# Mutations in a helical minibinder against a Halomonas AAA domain-containing protein

The target was an AAA domain-containing protein from Halomonas, possibly a single domain of it.

Target sequence: MSVVIVYGEQGSGKSPLTESLTRLYRLANVVDEWDGKSPSVTDMGNLPGGCLVLTNAEVAVCQEHSTIYLHVEQAKALVAKVRSAA

Starting binder, 68 residues: SSEEEDVNAVSMILGFLQASGLEEAARAFKRLIRESGSPSEVARRFRRQFDESDPEELARAILRELRG

Modelled complex:
């Protein structure tokens, strides 16, 4: 029941990361173009198999332990690092 | 900011452990963050090891820290 939120401006390269991130985090669901409001983070966290969320909306990034927030550049770096370690 | 950088660091370390299949270390890292009251301090402690170590070495460092 993990929620991974990737945020960044439109056109910053979020969508091409979808396959890599769903595989890395074993996420069964994707919410693309999330508006920052609906569904709520709680609703997405209740989805079986977890959820990858892609948004260009302004996100209140916080350190709640059940949600992973990645700026798109950090998401790119993480994917690259995991591929190097494999 | 500093807060965004710290949240990103926590997310990067946790993501790396989970993506590497190191579930015990991922749970230990979450526990260290919860118990410390200072996620940024915990993230800074392991940031260098995250950058320099393979995932199993990072995991061992985290588990050692939890044990004391």
């Amino acid at each position: 029941m993990s929620v991974v939120i990737v945020y960044g401006e439109q056109g910053s390269g979020k969508s091409p990361l979808t396959e890599s991130l769903t595989r890395l985090y074993r996420l069964a669901n994707v919410v693309d173009e999330w508006d920052g409001k609906s569904p709520s983070v709680t609703d997405m966290g209740n989805l079986p198999g977890g959820c990858l969320v892609l948004t260009n909306a302004e996100v209140a990034v916080c350190q709640e332990h059940s949600t992973i927030y990645l700026h798109v550049e950090q998401a790119k770096a993480l994917v690259a690092k995991v591929r190097s370690a494999a | 900011s500093s807060e965004e950088e710290d949240v990103n660091a926590v997310s990067m370390i946790l993501g790396f452990l989970q993506a590497s299949g190191l579930e015990e270390a991922a749970r230990a890292f979450k526990r260290l963050i919860r118990e410390s009251g200072s996620p940024s301090e915990v993230a800074r402690r392991f940031r260098r090891q995250f950058d320099e170590s393979d995932p199993e070495e990072l995991a061992r460092a985290i588990l050692r820290e939890l044990r004391g």

The target site comprised helical residues Tyr25, Gln74, Ala77, Leu78, Lys81, Val82 and Ala85, strand residues Val4, Tyr7, Ile68, Tyr69 and Leu70, and loop residues Val59 and Val61. All structures and outcomes were computed predictions, untested by experiment. Each step mutated the incumbent, meaning the best binder so far. The first incumbent was the starting design, which could not be placed reliably on the target.

## 1. S11W

S11W, in the binder's first helix, gave a predicted loss. A small hydroxyl side chain became a bulky indole, but neither design had a dependable pose, so contacts could not explain the result.

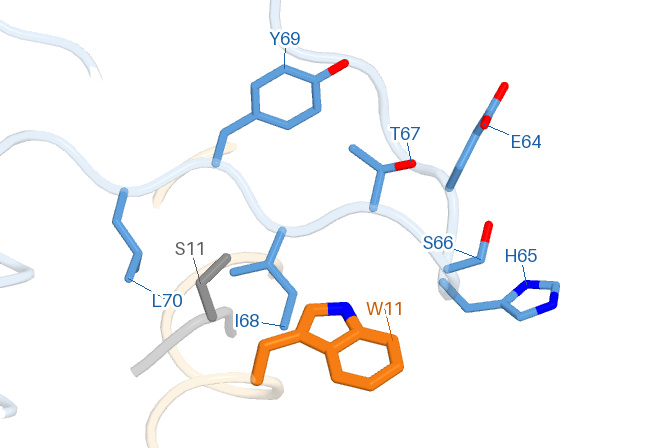
S11W, with the old side chain gray, the new one orange and target residues Glu64 through Leu70 blue. Only one of the repeated predictions is pictured each time, with dashes for its possible hydrogen bonds; some don't hold up in repeat predictions, and the text doesn't count them.

## 2. F16L

A predicted loss followed F16L, which exchanged an aromatic ring in helix 1 for a smaller, branched hydrophobic group. The binder's placement remained uncertain, and Phe16 was kept.

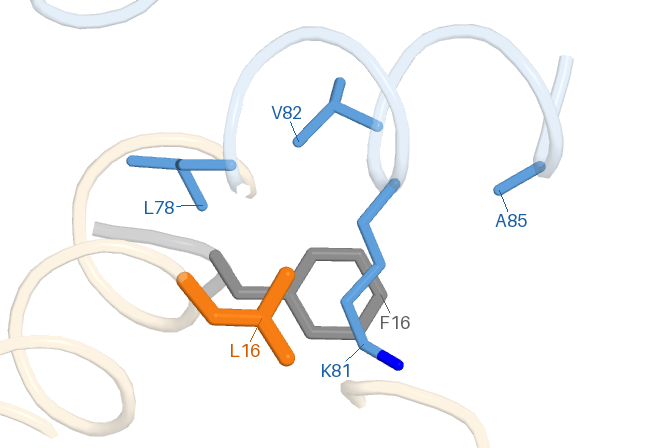
F16L beside target Leu78, Lys81, Val82 and Ala85.

## 3. E4R and S11D

Together, E4R and S11D produced a predicted loss. They reversed one charge on helix 1 and introduced another without settling the binder on the target. Their separate effects were unknown, and both were dropped.

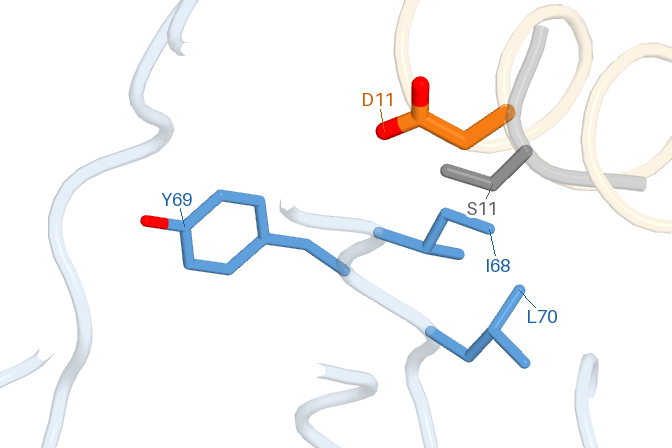
S11D with target Ile68, Tyr69 and Leu70.

## 4. G15S and K30R

G15S with K30R registered as a predicted loss. The first added a small polar side chain to helix 1, and the second conserved a positive charge in helix 2. There was still no reliable interface to interpret, and the starting design remained the incumbent.

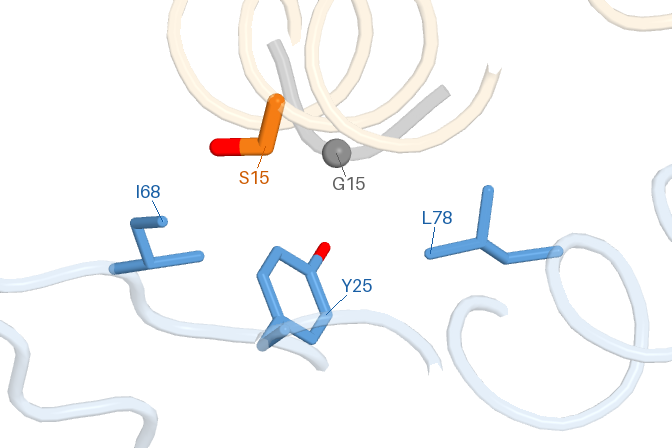
G15S near target Tyr25, Ile68 and Leu78.

## 5. E4L and S11A

E4L and S11A brought a predicted gain, and both were carried forward. The binder now had a defined pose, with helix 1 lying against the target. Its Leu4 packed against target Val61, while its Ala11 rested on target Ile68 and Leu70 and hydrogen-bonded through its backbone to target Tyr25.

Replacing a carboxylate and a hydroxyl with hydrocarbon plausibly suited these nonpolar partners, because burying polar groups without hydrogen-bond partners is costly. Neither mutation could be credited alone.

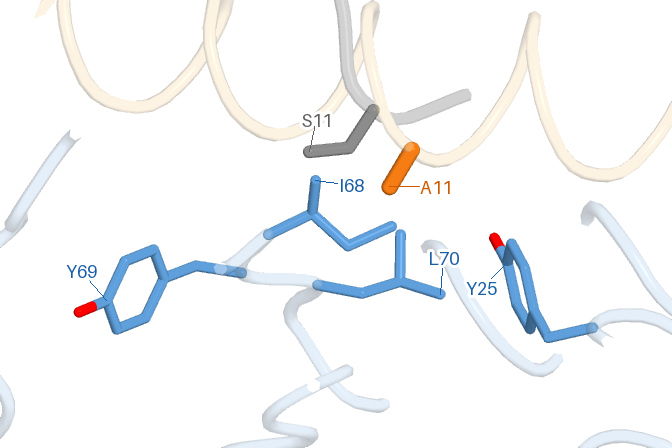
S11A among target Tyr25, Ile68, Tyr69 and Leu70.

## 6. G15M, P39R and E65A

The combination of G15M, P39R and E65A led to a predicted loss and was discarded. In the incumbent, Gly15 had grazed target Leu24, Tyr25 and Leu78, whereas binder Pro39 in helix 3 and Glu65 in helix 4 made no lasting target contact. The variant had no reliable pose, and with three helices altered at once, the cause could not be located.

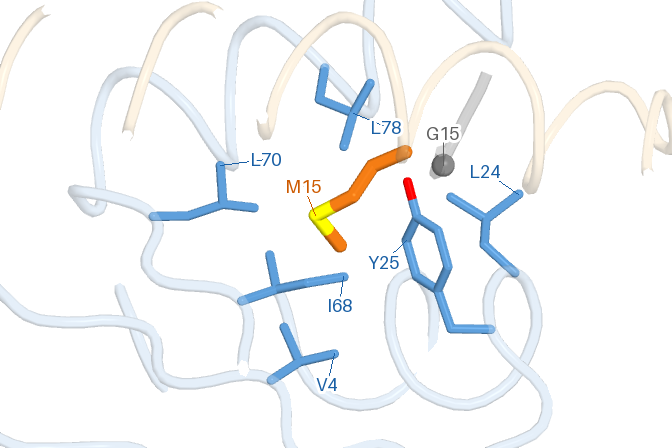
G15M with target Val4, Leu24, Tyr25, Ile68, Leu70 and Leu78.

## 7. F16L and S20T

Pairing F16L with S20T resulted in a predicted loss, leaving the incumbent in place. Binder Phe16 had packed against target Lys81; leucine kept that contact and added target Val82. Binder Thr20 brushed target Ala85, where serine had no consistent partner.

Contacts also shifted elsewhere. Binder Leu4 gained target Tyr7, binder Phe50 gained target Leu78, and binder Asn8 traded a hydrogen bond to the target's His71 backbone for one to its Gln74. However, binder Val7 and Ala11 lost their packing on target Tyr69 and Leu70, respectively. Looser contact with that strand may have outweighed the additions.

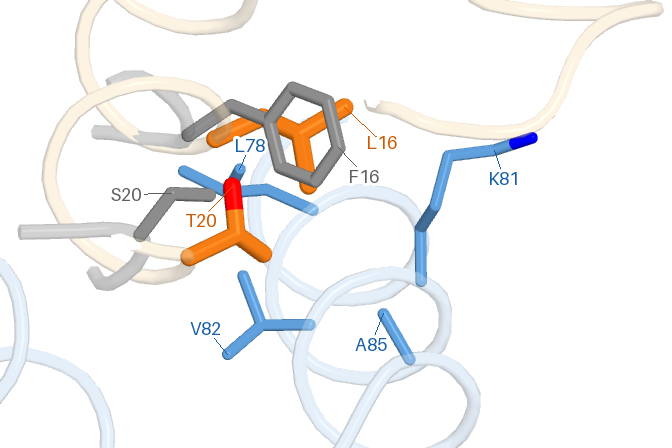
F16L and S20T alongside target Leu78, Lys81, Val82 and Ala85.

## 8. V7M, G15D and Q18Y

V7M, G15D and Q18Y caused a large predicted loss and were rejected. Binder Val7 had packed on target Val61 and Tyr69, and the backbone of binder Gln18 had hydrogen-bonded to target Arg26. With all three helix 1 positions enlarged, no dependable pose remained. A charged Asp15 probably suited the target's nearby leucines poorly, although the other mutations could also have contributed.

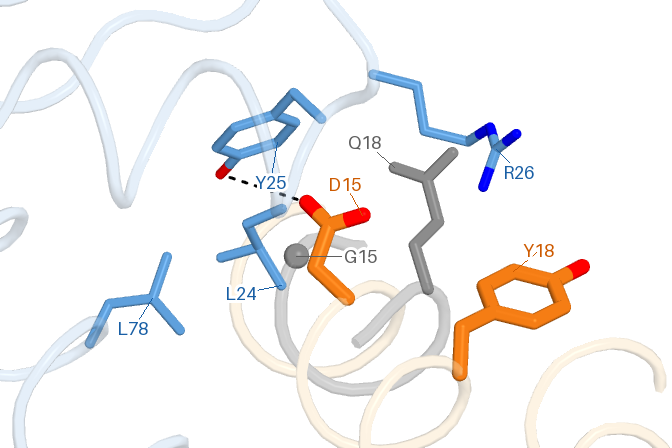
G15D and Q18Y near target Leu24, Tyr25, Arg26 and Leu78.

## 9. N8G, A11G and S20T

N8G, A11G and S20T yielded a predicted gain, and all three entered the incumbent. Binder Asn8 had hydrogen-bonded to the target's Tyr7 and His71 backbone and packed on its Leu70 and Gln74; glycine only skimmed target Tyr69, Leu70 and Gln74. Binder Gly11 retained the backbone hydrogen bond to target Tyr25 but gave up alanine's packing, and binder Thr20 lightly touched target Ala85.

Elsewhere, binder Leu4 gained packing on target Tyr7 and Tyr69, and the backbone of binder Glu5 hydrogen-bonded to target Gln74, while binder Met12 lost target Leu70. Glycine usually destabilizes helices, but here smaller residues may have let the start of helix 1 sit more favorably. No single mutation was isolated.

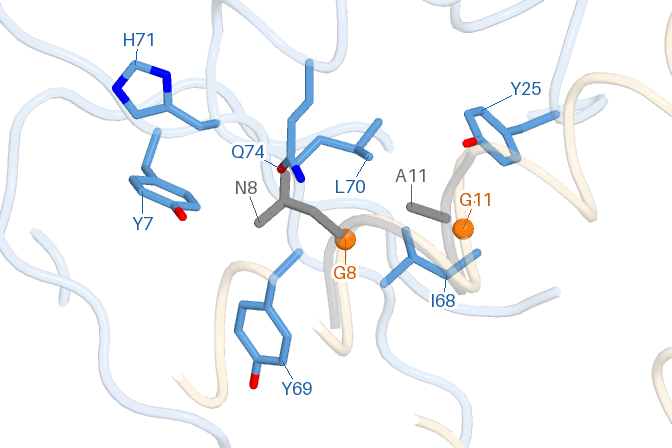
N8G and A11G with target Tyr7, Tyr25, Ile68 through His71, and Gln74.

## 10. A9P, G15F and P55W

Introducing A9P, G15F and P55W incurred a large predicted loss, so none was retained. The original residues had only marginal contacts: binder Ala9 with target Gln74, binder Gly15 with target Leu24, Tyr25 and Leu78, and binder Pro55 with target Ala85. The variant could not be placed reliably. Proline, which lacks a backbone amide hydrogen, may have disrupted helix 1, and either rigid aromatic side chain may have crowded the interface.

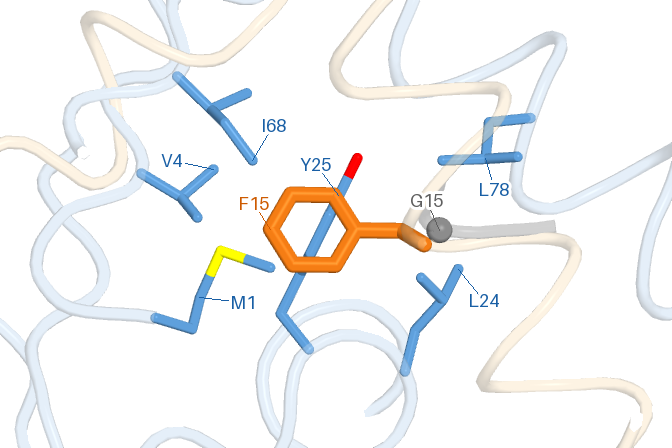
G15F, laid onto the earlier design's pose, with target Met1, Val4, Leu24, Tyr25, Ile68 and Leu78.

## 11. A61L

A61L left the prediction essentially unchanged and was not adopted. Neither alanine nor leucine at this helix 4 position contacted the target consistently, so the extra hydrophobic bulk apparently offered the interface nothing.

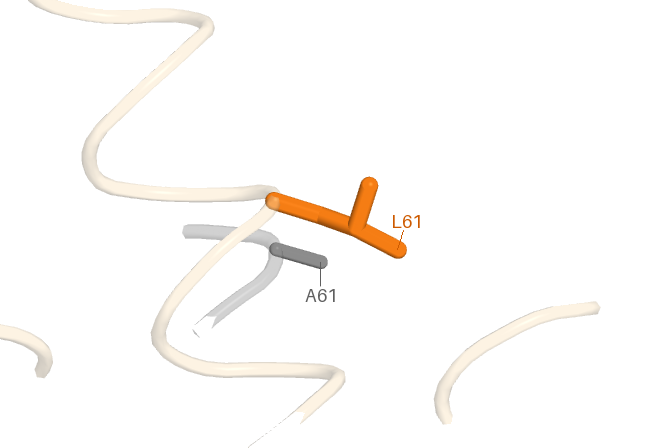
A61L, with no target residue close enough to be drawn.

## 12. G15M

On its own, G15M delivered a large predicted gain and joined the incumbent. Where glycine had scarcely reached the target, methionine packed against target Val4, Tyr25, Ile68 and Leu78, and its backbone hydrogen-bonded to that tyrosine. Its long, flexible, nonpolar side chain appeared to fill a hydrophobic recess between the target's helices and strands.

Binder Ala19 also gained packing on target Tyr25, and the backbone of binder Ser53 bonded to target Lys81. In exchange, binder Val7 lost target Tyr69, binder Gly11 lost its hydrogen bond to target Tyr25, and binder Glu23 lost a salt bridge with target Arg26. The same mutation had been part of a loss in step 6, suggesting that its companions there, or the earlier background with Asn8 and Ala11, had masked its value.

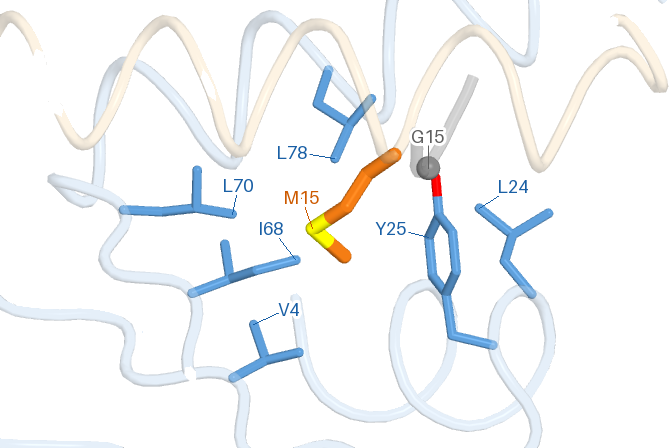
G15M among target Val4, Leu24, Tyr25, Ile68, Leu70 and Leu78.

## 13. D51E and E65A

D51E and E65A came out as a predicted loss and were set aside. Both acidic residues at binder position 51 merely grazed target Lys81, so lengthening the side chain created no salt bridge. Binder position 65 had no steady target partner in either form. Packing between binder Pro55 and target Ala85 disappeared, possibly reflecting an indirect shift of helix 4.

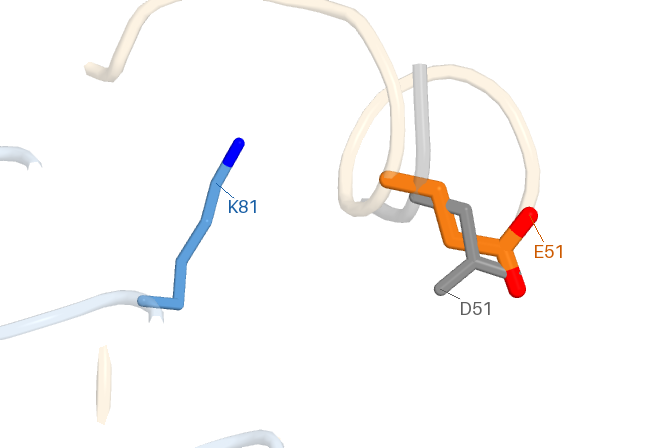
D51E beside target Lys81.

## 14. P39R

Tested alone, P39R gave a predicted loss, and proline stayed. Arginine made glancing contacts with target Val61, Gln63 and His65, where proline had no regular partner. These contacts did not explain the loss; proline may instead have helped shape helix 3. The result made P39R a plausible contributor to the loss in step 6.

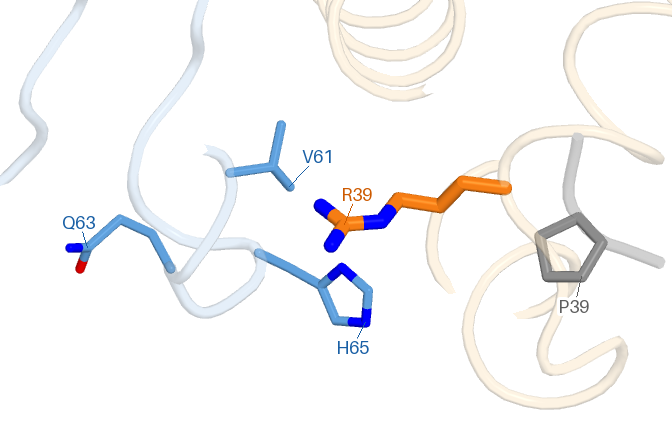
P39R near target Val61, Gln63 and His65.

## 15. P39R and D51E

Combining P39R with D51E meant a predicted loss, and the incumbent stood. Binder Arg39 skimmed target Gln63, Glu64 and His65, and binder Glu51 only brushed target Lys81. Binder Val7 regained target Tyr69 and binder Met12 reached target Ala77, showing that added contacts did not guarantee a better prediction.

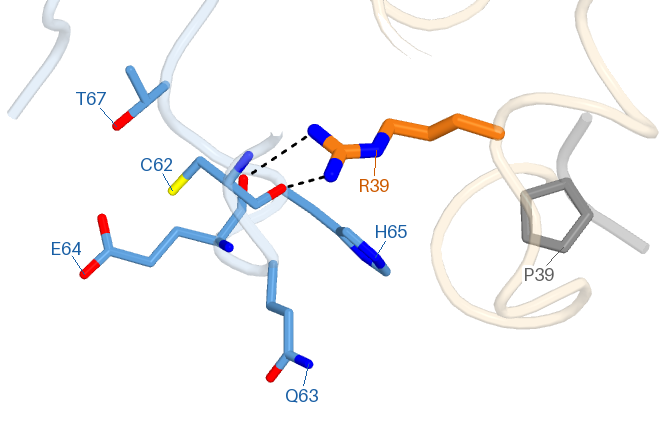
P39R, with the old binder laid onto the new pose, beside target Cys62, Gln63, Glu64, His65 and Thr67.

## 16. F16K, Q18H and A19P

F16K, Q18H and A19P produced a large predicted loss and were discarded. Binder Phe16 had covered target Lys81, Val82 and Ala85, binder Ala19 had packed on target Tyr25 and Val82, and binder Gln18 had lightly touched that tyrosine. The variant had no trustworthy pose. Lysine would have replaced a nonpolar ring with a positive charge beside target Lys81, and proline could have distorted helix 1, but these explanations were not separated.

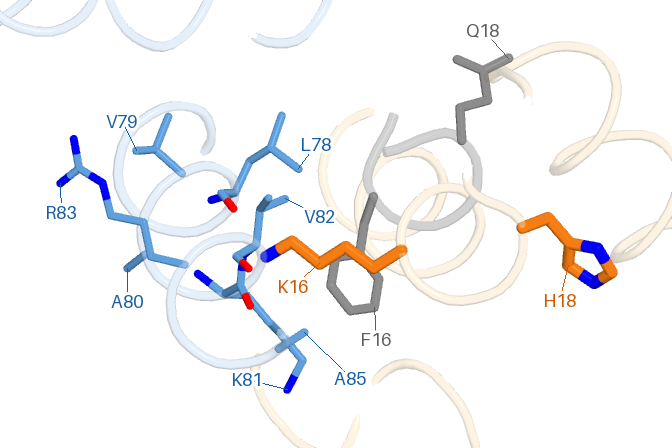
F16K and Q18H, laid onto the earlier design's pose, with target Leu78 through Arg83 and Ala85.

## 17. F16L, K30E and D51E

The predicted effect of F16L, K30E and D51E was about neutral, so the incumbent was retained. Binder Leu16 preserved packing on target Lys81 and Val82 but lacked phenylalanine's contact with target Ala85. Binder position 30 still had no steady contact, and position 51 still grazed target Lys81. Binder Met15 gained target Leu70 as binder Met12 lost target Leu78. Leucine thus seemed tolerable in this combination, although no step containing it had brought a gain.

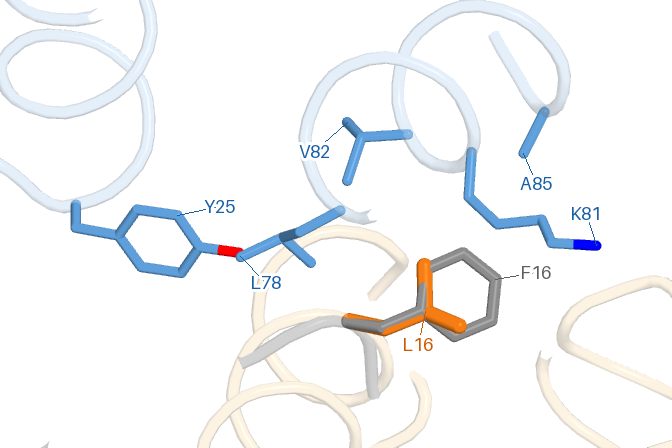
F16L with target Tyr25, Leu78, Lys81, Val82 and Ala85.

## 18. L4V, E5S and R47L

L4V, E5S and R47L led to a large predicted loss and were not kept. Binder Leu4 had packed on target Tyr7, Val59 and Tyr69, whereas the shorter valine just reached the first of these. Binder Ser5 preserved the backbone hydrogen bond to target Gln74, and binder Leu47 lost arginine's faint contact with the same residue. Reduced packing at position 4 was the most evident explanation, though it was not tested alone.

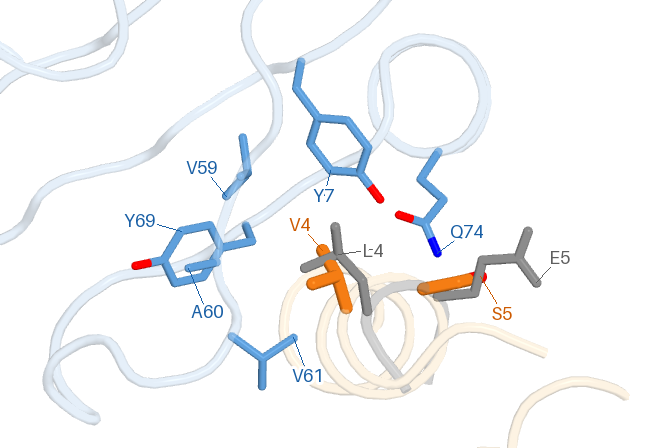
L4V and E5S near target Tyr7, Val59, Ala60, Val61, Tyr69 and Gln74.

## The best design

The best design arose in step 12 and differed from the start by E4L, N8G, S11G, G15M and S20T. It represented a large predicted gain overall and had a confidently modelled interface.

Final sequence: SSELEDVGAVGMILMFLQATGLEEAARAFKRLIRESGSPSEVARRFRRQFDESDPEELARAILRELRG

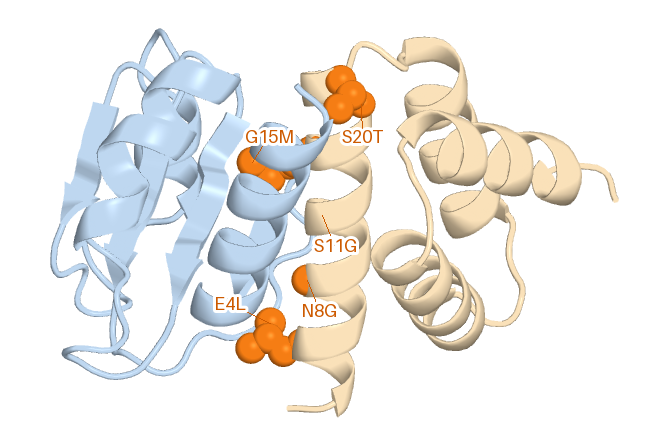
The final complex, with the target pale blue, the binder pale orange and side chains that differ from the start as orange spheres.

## What the predictions favored

The predictions favored a largely nonpolar face on binder helix 1. At position 4, leucine had the reach to cover target Tyr7, Val59 and Tyr69. At position 15, flexible methionine packed among target Val4, Tyr25, Ile68 and Leu78, providing the only gain traced to a single mutation. Position 16 suited a hydrophobic residue against target Lys81 and Val82, with phenylalanine also reaching target Ala85. Small residues were favored at binder positions 8 and 11, although the glycines were tested only together and alongside S20T.

Binder Val7, Met12, Ala19, Phe50 and Pro55 extended the nonpolar packing. The main hydrogen bonds came from the binder's backbone: Glu5 to target Gln74, Met15 to target Tyr25, and Phe50 and Ser53 to target Lys81.

Single mutations argued against arginine at binder position 39 and, in the starting design, tryptophan at 11 and leucine at 16. Combined mutations argued, less conclusively, against charges at positions 4, 11, 15 or 16, a rigid ring at 15, a shorter side chain at 4, and proline within helix 1.